# Shaping a Minibinder Against Maltodextrin Glucosidase

The target is maltodextrin glucosidase from Enterobacteriaceae, an enzyme that breaks down maltodextrins. The site considered here combines strands and loops, with a mixture of aromatic, aliphatic and polar side chains. None of these binders has been made or assayed, so all structures and binding outcomes are computed.

Target sequence: MLNAWHLPVAPFVKQHNDKLTITLWLSGENPPSRVTLRSEFDNEEISLAMRKQRRQPQPGVTAWRATLNIALGQPRRRYSFKLLWHDRQLWFTPQGFSRFPPARLEQFAVDAPDSGPQWVADQIFYQIFPDRFARSATREADQDRVYYHHAAGQEIVLRDWDDPLTPQAGGSTFYGGCLNGICEKLPYLKKLGVTALYLNPVFTAPSVHKYDTEDYRHVDPQFGGDRALLRLRRETQAQGMRTGAGWRV

Starting binder, 66 residues: MRKRFFYQVFELKISKKLKLSIYITINISPSKDGKSLFILVKIMILLEDKNGNYNFKYYEFFFKIS

Predicted complex (target, then binder):
């Protein structure tokens, strides 16, 4: 069975000056003999032969790479991968493998590296796991209003803040960090030179890591709900910091 | 309903020379007859060492909702 991996972010897409390096990882049985990057820009299509890299990302995984030149002012570039055998072809897109060429909007997309705001490229990010970063100093109010969303039959393990992290701490173990606690630590983060925060998932889900999101519309009550996220966005903005949270669409 | 694609990237510096990244993608597609939704969740956990070597694992979960 053939497996393919690509996302329009590092390490699969990297910028160096006016060039984008695009990498596809392939593994499994019956690999293609050739891989082509098809890129669309301004009603024109180009096809670049991708080069099989000598260095494998890991045993059994082959990296294929091509480099696109990026012209100034390109708003967005669409691309897909064409895998070629002697007598057949296959396309790889965000939807997976297909025998048919993708429609334009069914392809991967990457914005031009110097178009629009460059806030992501110019930032010093600090990535936060909200449950483990900081509790609020206003513990009495937060403690009285803390609600832990959980699945039926899920047992919640609550730890004290100073309890050591243990290998047995799983997705149902909570230390009680919250978004208001992050707000209280913004002066510390600013002193470190942080210019942007990147939060792990904050939307409603049973686990502490929130990758099992059940409600993408609402911040989990354990973190302080939508109101706490709004406060964090206002206070980071007042400090000249950015917040990156949620899913990319 | 139209096809939808979501993704999120989470990065954690474990040490000066060791970085953990977690990539999650969600594809939601209607069935051909429009009576069902197909949901494909892919998770890649990627560890990058100081030499640019990668160790990764990935998981796929497929759901049909009628």
């Amino acid at each position: 069975m053939l497996n393919a991996w690509h996302l329009p972010v590092a390490p699969f897409v990297k910028q160096h000056n006016d060039k984008l390096t695009i990498t596809l990882w392939l593994s499994g049985e019956n690999p293609p003999s050739r891989v082509t990057l098809r890129s669309e820009f301004d009603n024109e299509e180009i096809s670049l032969a991708m080069r099989k890299q000598r260095r494998q990302p890991q045993p059994g995984v082959t990296a294929w790479r091509a480099t696109l030149n990026i012209a100034l002012g390109q708003p967005r570039r669409r691309y897909s991968f064409k895998l070629l055998w002697h007598d057949r072809q296959l396309w790889f897109t965000p939807q997976g493998f297909s025998r048919f060429p993708p429609a334009r909007l069914e392809q991967f997309a990457v914005d031009a590296p110097d178009s629009g705001p460059q806030w992501v490229a110019d930032q010093i990010f600090y990535q936060i796991f909200p449950d483990r970063f900081a509790r609020s100093a206003t513990r009495e109010a937060d403690q009285d209003r803390v609600y832990y969303h959980h699945a039926a039959g899920q047992e919640i393990v609550l730890r004290d803040w100073d309890d050591p992290l243990t290998p047995q701490a799983g997705g149902s173990t909570f230390y009680g960090g919250c978004l208001n606690g992050i707000c209280e630590k913004l002066p510390y983060l600013k002193k470190l030179g942080v210019t942007a925060l990147y939060l792990n998932p904050v939307f409603t889900a049973p686990s502490v890591h929130k990758y099992d999101t059940e409600d993408y519309r609402h911040v989990d009550p354990q973190f302080g709900g939508d109101r706490a996220l709004l406060r964090l966005r206002r206070e980071t903005q007042a400090q000249g910091m950015r917040t990156g949270a949620g899913w990319r669409v | 309903m139209r096809k939808r694609f979501f993704y999120q990237v989470f990065e954690l510096k474990i040490s000066k020379k060791l970085k953990l990244s977690i990539y999650i993608t969600i594809n939601i597609s209607p069935s051909k007859d429009g009576k069902s939704l197909f949901i494909l969740v892919k998770i890649m956990i990627l560890l990058e060492d100081k030499n640019g070597n990668y160790n990764f694992k990935y998981y796929e979960f497929f759901f049909k909702i009628s």

Each mutation is made in the running best and compared with it.

## Trial 1: F10L

F10L replaces an aromatic ring in the binder's first strand with a branched aliphatic group. The starting design has no reliable pose, so the partners of F10 are unknown. Following F10L, the complex shows impaired predicted binding. The variant's placement is also uncertain, leaving no contacts to explain the result.

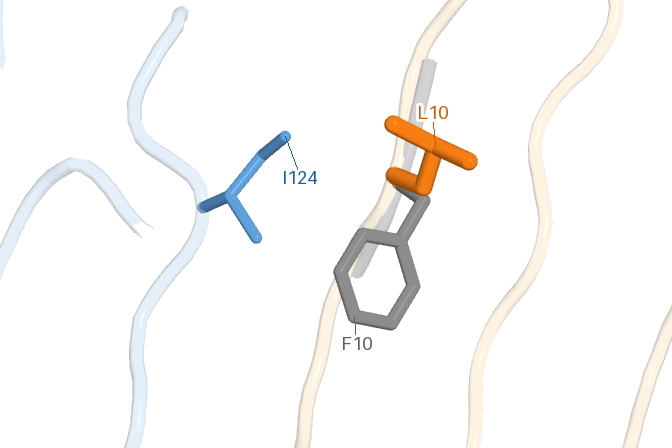
F10L near target I124, with the old binder overlaid on the new pose, the old side chain gray, the new one orange and the target residue blue. Only one of the repeated predictions is pictured each time, with dashes for its possible hydrogen bonds; the text follows the consensus of the predictions, so the two can differ.

## Trial 2: L40K

L40K puts a positive charge in the binder's third strand, where the contacts of L40 cannot be assigned. Its predicted effect on binding is to strengthen it, and L40K is carried forward. The binder now takes a defined pose, although K40 has no consistent target partner. The benefit may be indirect, perhaps because lysine favors a solvent-facing position.

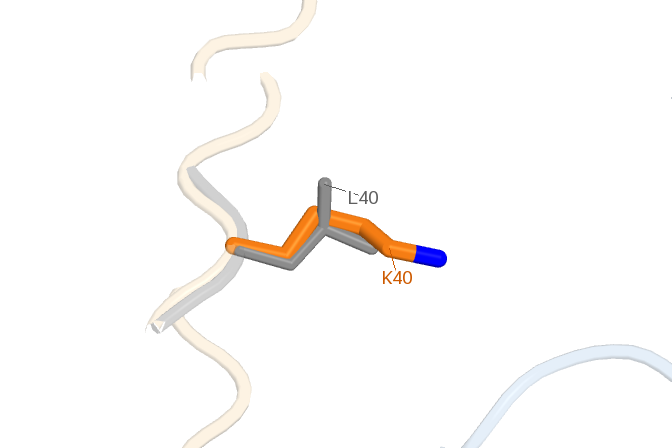
L40K, with the old binder overlaid on the new pose and no target residue near enough to draw.

## Trial 3: K3R

K3R changes a binder loop residue that rests against target Q95. What it produces is weaker predicted binding. R3 still meets Q95, but the binder shifts, and its N27 loses hydrogen bonds to target Q95 and the P94 backbone. Since charge is conserved, arginine's bulkier tip may be responsible.

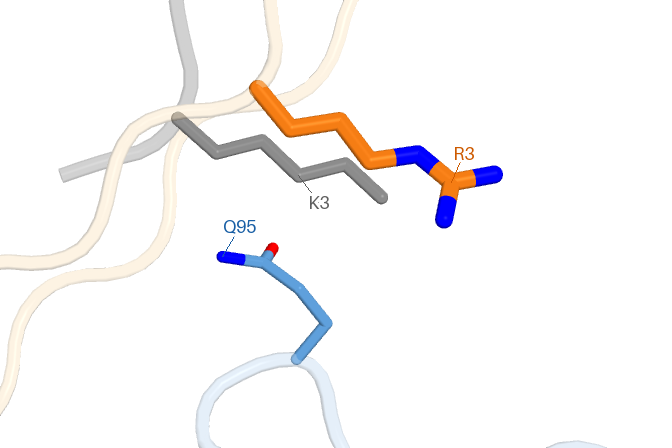
K3R beside target Q95.

## Trial 4: N27Y

N27Y replaces the second-strand asparagine that hydrogen-bonds to target Q95 and the P94 backbone. The variant's modelled binding underperforms the running best. No dependable pose emerges. A compact amide can both donate and accept hydrogen bonds, and the much longer tyrosine probably cannot reproduce that geometry.

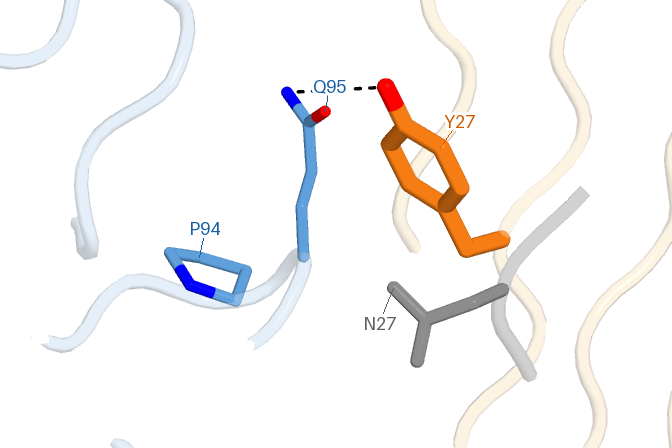
N27Y beside target P94 and Q95.

## Trial 5: F10R

F10R adds a charge at binder position 10, where phenylalanine makes no persistent target contact. In simulations of the complex, the variant is predicted to bind far less favorably than the running best. Its placement is uncertain. Because leucine also fares worse here, the ring may support the binder's own structure, though the contacts do not settle this.

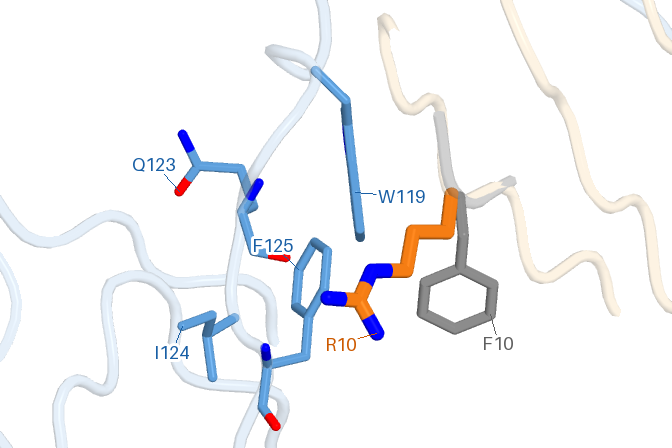
F10R overlaid on the earlier pose, with target W119, Q123, I124 and F125.

## Trial 6: F56Y

F56Y adds a hydroxyl in the binder's fourth strand. F56 nestles among target W5, W25, Q58 and V61, and its backbone hydrogen-bonds to Q58. The binder with F56Y is a much weaker predicted hit than the running best. It lacks a defined pose, suggesting that this largely nonpolar patch offers the hydroxyl too little room or no bonding partner.

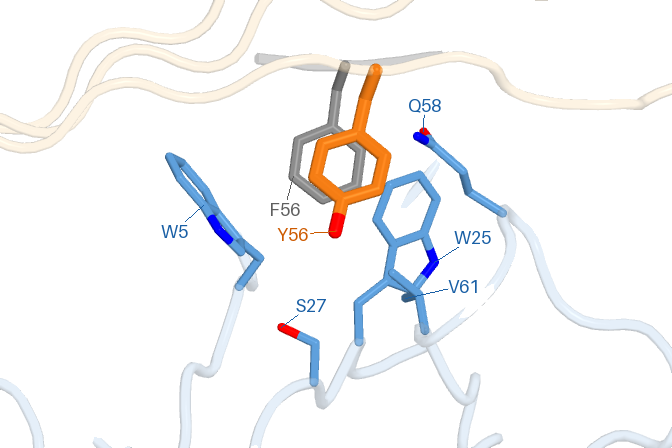
F56Y among target W5, W25, S27, Q58 and V61.

## Trial 7: L46F

L46F enlarges a third-strand side chain that lies against target P11 and W25. Following L46F, the complex shows greatly impaired predicted binding. The binder can no longer be placed reliably. Both side chains are hydrophobic, so the likely problem is the size and flat shape of the ring.

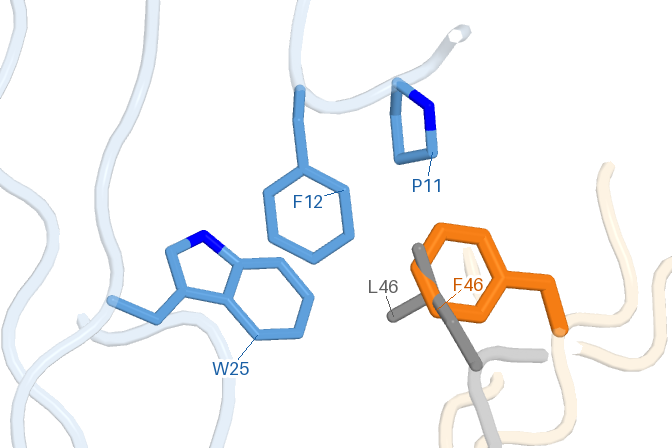
L46F beside target P11, F12 and W25.

## Trial 8: F5I

F5I substitutes isoleucine for a first-strand ring that contacts target L7 and P94. What F5I does to modelled binding is weaken it sharply. The pose becomes uncertain. Isoleucine is shorter and branches next to the backbone, so it may fit poorly between the ring's former partners.

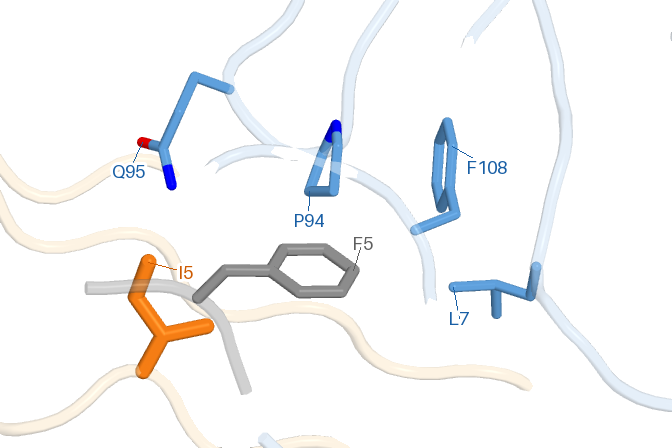
F5I overlaid on the earlier pose, with target L7, P94, Q95 and F108.

## Trial 9: F5A

F5A trims the same side chain, which spans target L7 and P94, to a methyl group. The computed result is weaker binding. Binder A5 reaches P94 but not L7, the pose moves, and binder N27 loses its hydrogen bond to target Q95. The penalty is milder than with isoleucine, perhaps because a gap is easier to accommodate than ill-fitting bulk.

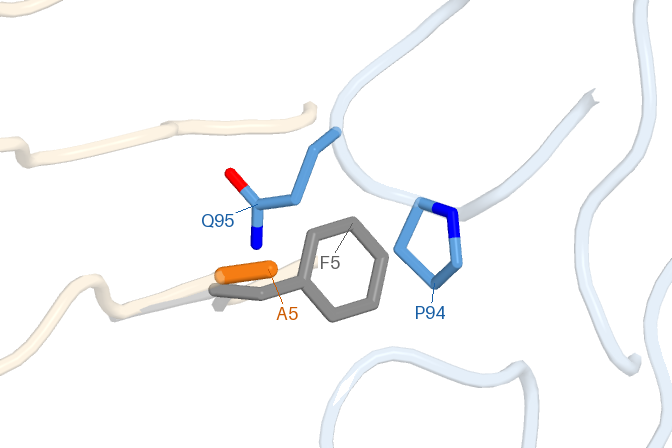
F5A near target P94 and Q95, with the old binder overlaid on the new pose.

## Trial 10: L46R

L46R replaces the binder leucine touching target P11 and W25 with a long, charged side chain. The variant's predicted binding falls far below that of the running best. No clear pose remains. Like phenylalanine, arginine may be too large here, and burying its charge would add a further cost.

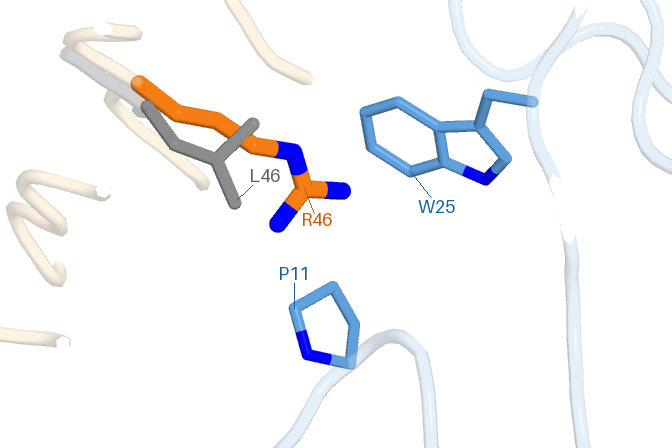
L46R overlaid on the earlier pose, with target P11 and W25.

## Trial 11: N55H

N55H introduces an imidazole ring in the binder's fourth strand, where N55 only grazes target Q58. The variant is predicted to bind less favorably than the running best. Its position on the target is unresolved, a result that so marginal a contact does not explain.

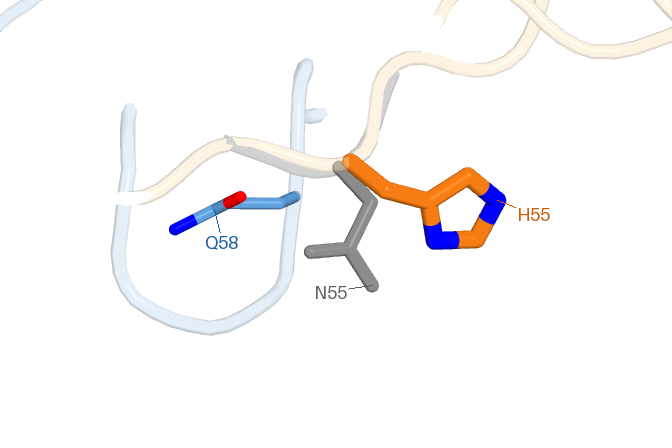
N55H overlaid on the earlier pose, with target Q58.

## Trial 12: E11Y

E11Y exchanges an acidic first-strand residue, which has no stable target contact, for an aromatic one. The resulting binder is predicted to be a far weaker hit than the running best. It has no trustworthy pose. The contacts give no reason, although altered charge or folding is possible.

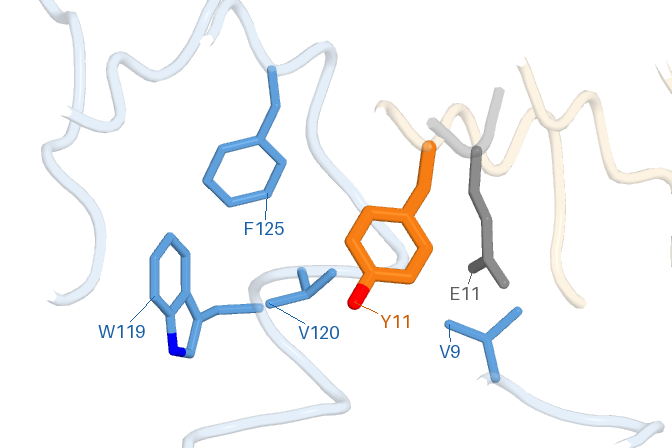
E11Y with target V9, W119, V120 and F125.

## Trial 13: R4L

R4L removes a charge from the binder's first strand, where R4 only brushes target Q95. Following R4L, the complex shows improved predicted binding, and the mutation joins L40K in the running best. L4 lightly touches target Y216 as well as Q95. A nonpolar side chain plausibly suits the tyrosine ring, though such faint contact is thin evidence.

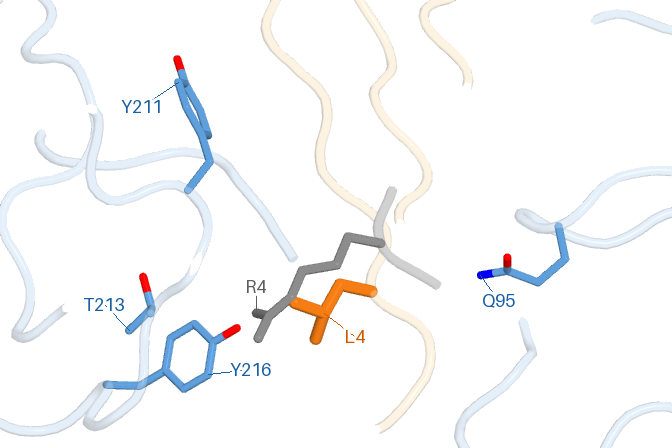
R4L with target Q95, Y211, T213 and Y216.

## Trial 14: L46F

L46F is now made in the binder carrying R4L, where L46 still lies against target P11 and W25. Its predicted effect is to weaken binding greatly. The pose is again undefined, supporting the inference that this position has little room for more than leucine.

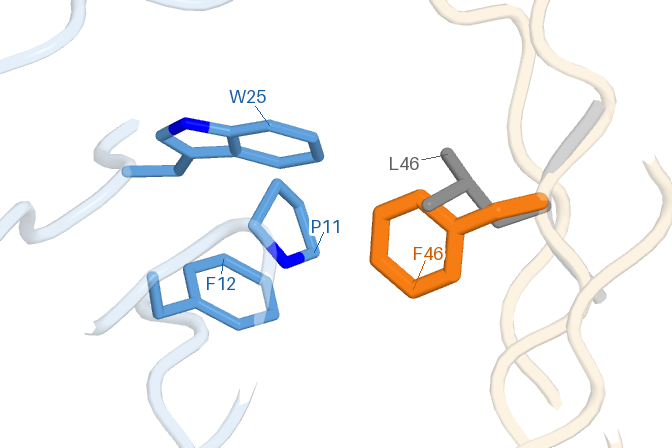
L46F overlaid on the earlier pose, with target P11, F12 and W25.

## Trial 15: Y58S

Y58S replaces a fourth-strand ring resting on target W5 with a small polar side chain. What it produces is tighter predicted binding, and Y58S is carried forward. S58 keeps contact with W5 and also hydrogen-bonds to it. Elsewhere, binder K42 gains a hydrogen bond to the target A4 backbone, and binder M44 meets target W25. Removing the ring probably lets these strands settle closer to the target.

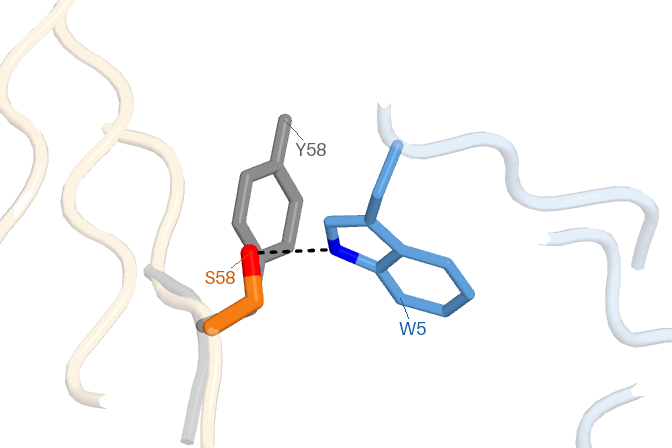
Y58S beside target W5.

## Trial 16: F5L

F5L puts leucine in place of the binder ring that bridges target L7 and P94. The variant's modelled binding underperforms the running best by a wide margin. L5 retains P94 but loses L7, as alanine does. Together with F5I, this suggests that the position needs phenylalanine's reach and shape as well as its hydrophobicity.

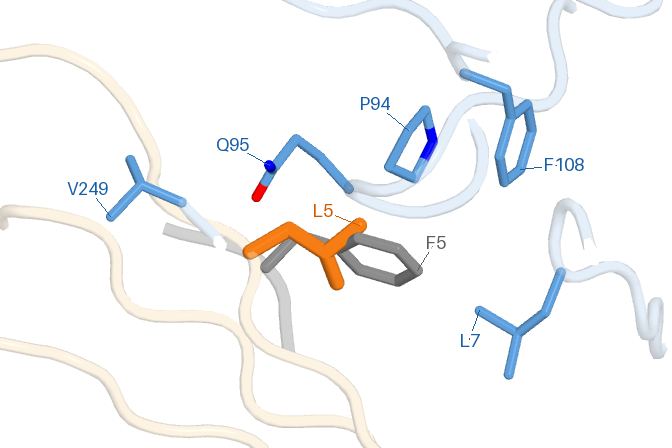
F5L with target L7, P94, Q95, F108 and V249.

## What the target wants

The best design combines R4L, L40K and Y58S. It is predicted to bind far better than the start, with a confidently modelled interface.

Final binder: MRKLFFYQVFELKISKKLKLSIYITINISPSKDGKSLFIKVKIMILLEDKNGNYNFKSYEFFFKIS

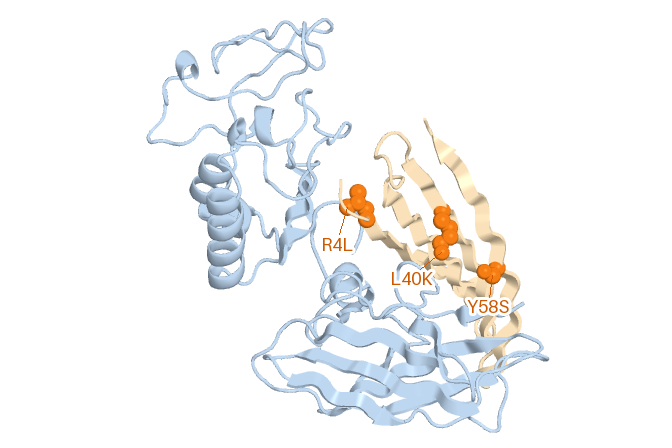
The final complex, with the target pale blue, the binder pale orange and the side chains changed from the start as orange spheres.

The predictions favor closely fitted nonpolar side chains at binder positions 5, 46 and 56: phenylalanine across target L7 and P94, leucine against P11 and W25, and phenylalanine among W5, W25, Q58 and V61, respectively. Binder M44 and Y54 also cover target W25, while binder F6, Y7 and Y23 extend the aromatic surface over target loops, although no trial varies these positions.

Compact polar groups are favored where hydrogen bonds form, with binder N27 facing target P94 and Q95, and binder S58 facing target W5. Leucine is preferred to arginine at binder position 4, where it ends up against target Y216. Binder F10, E11 and K40 are also preferred, despite lacking consistent target contacts.

The predictions disfavor smaller aliphatic groups at binder position 5, extra bulk at 3, 27, 46, 55 or 58, and even an added hydroxyl at 56. Against this target, a chemically similar side chain is often a poor substitute for one of matching shape.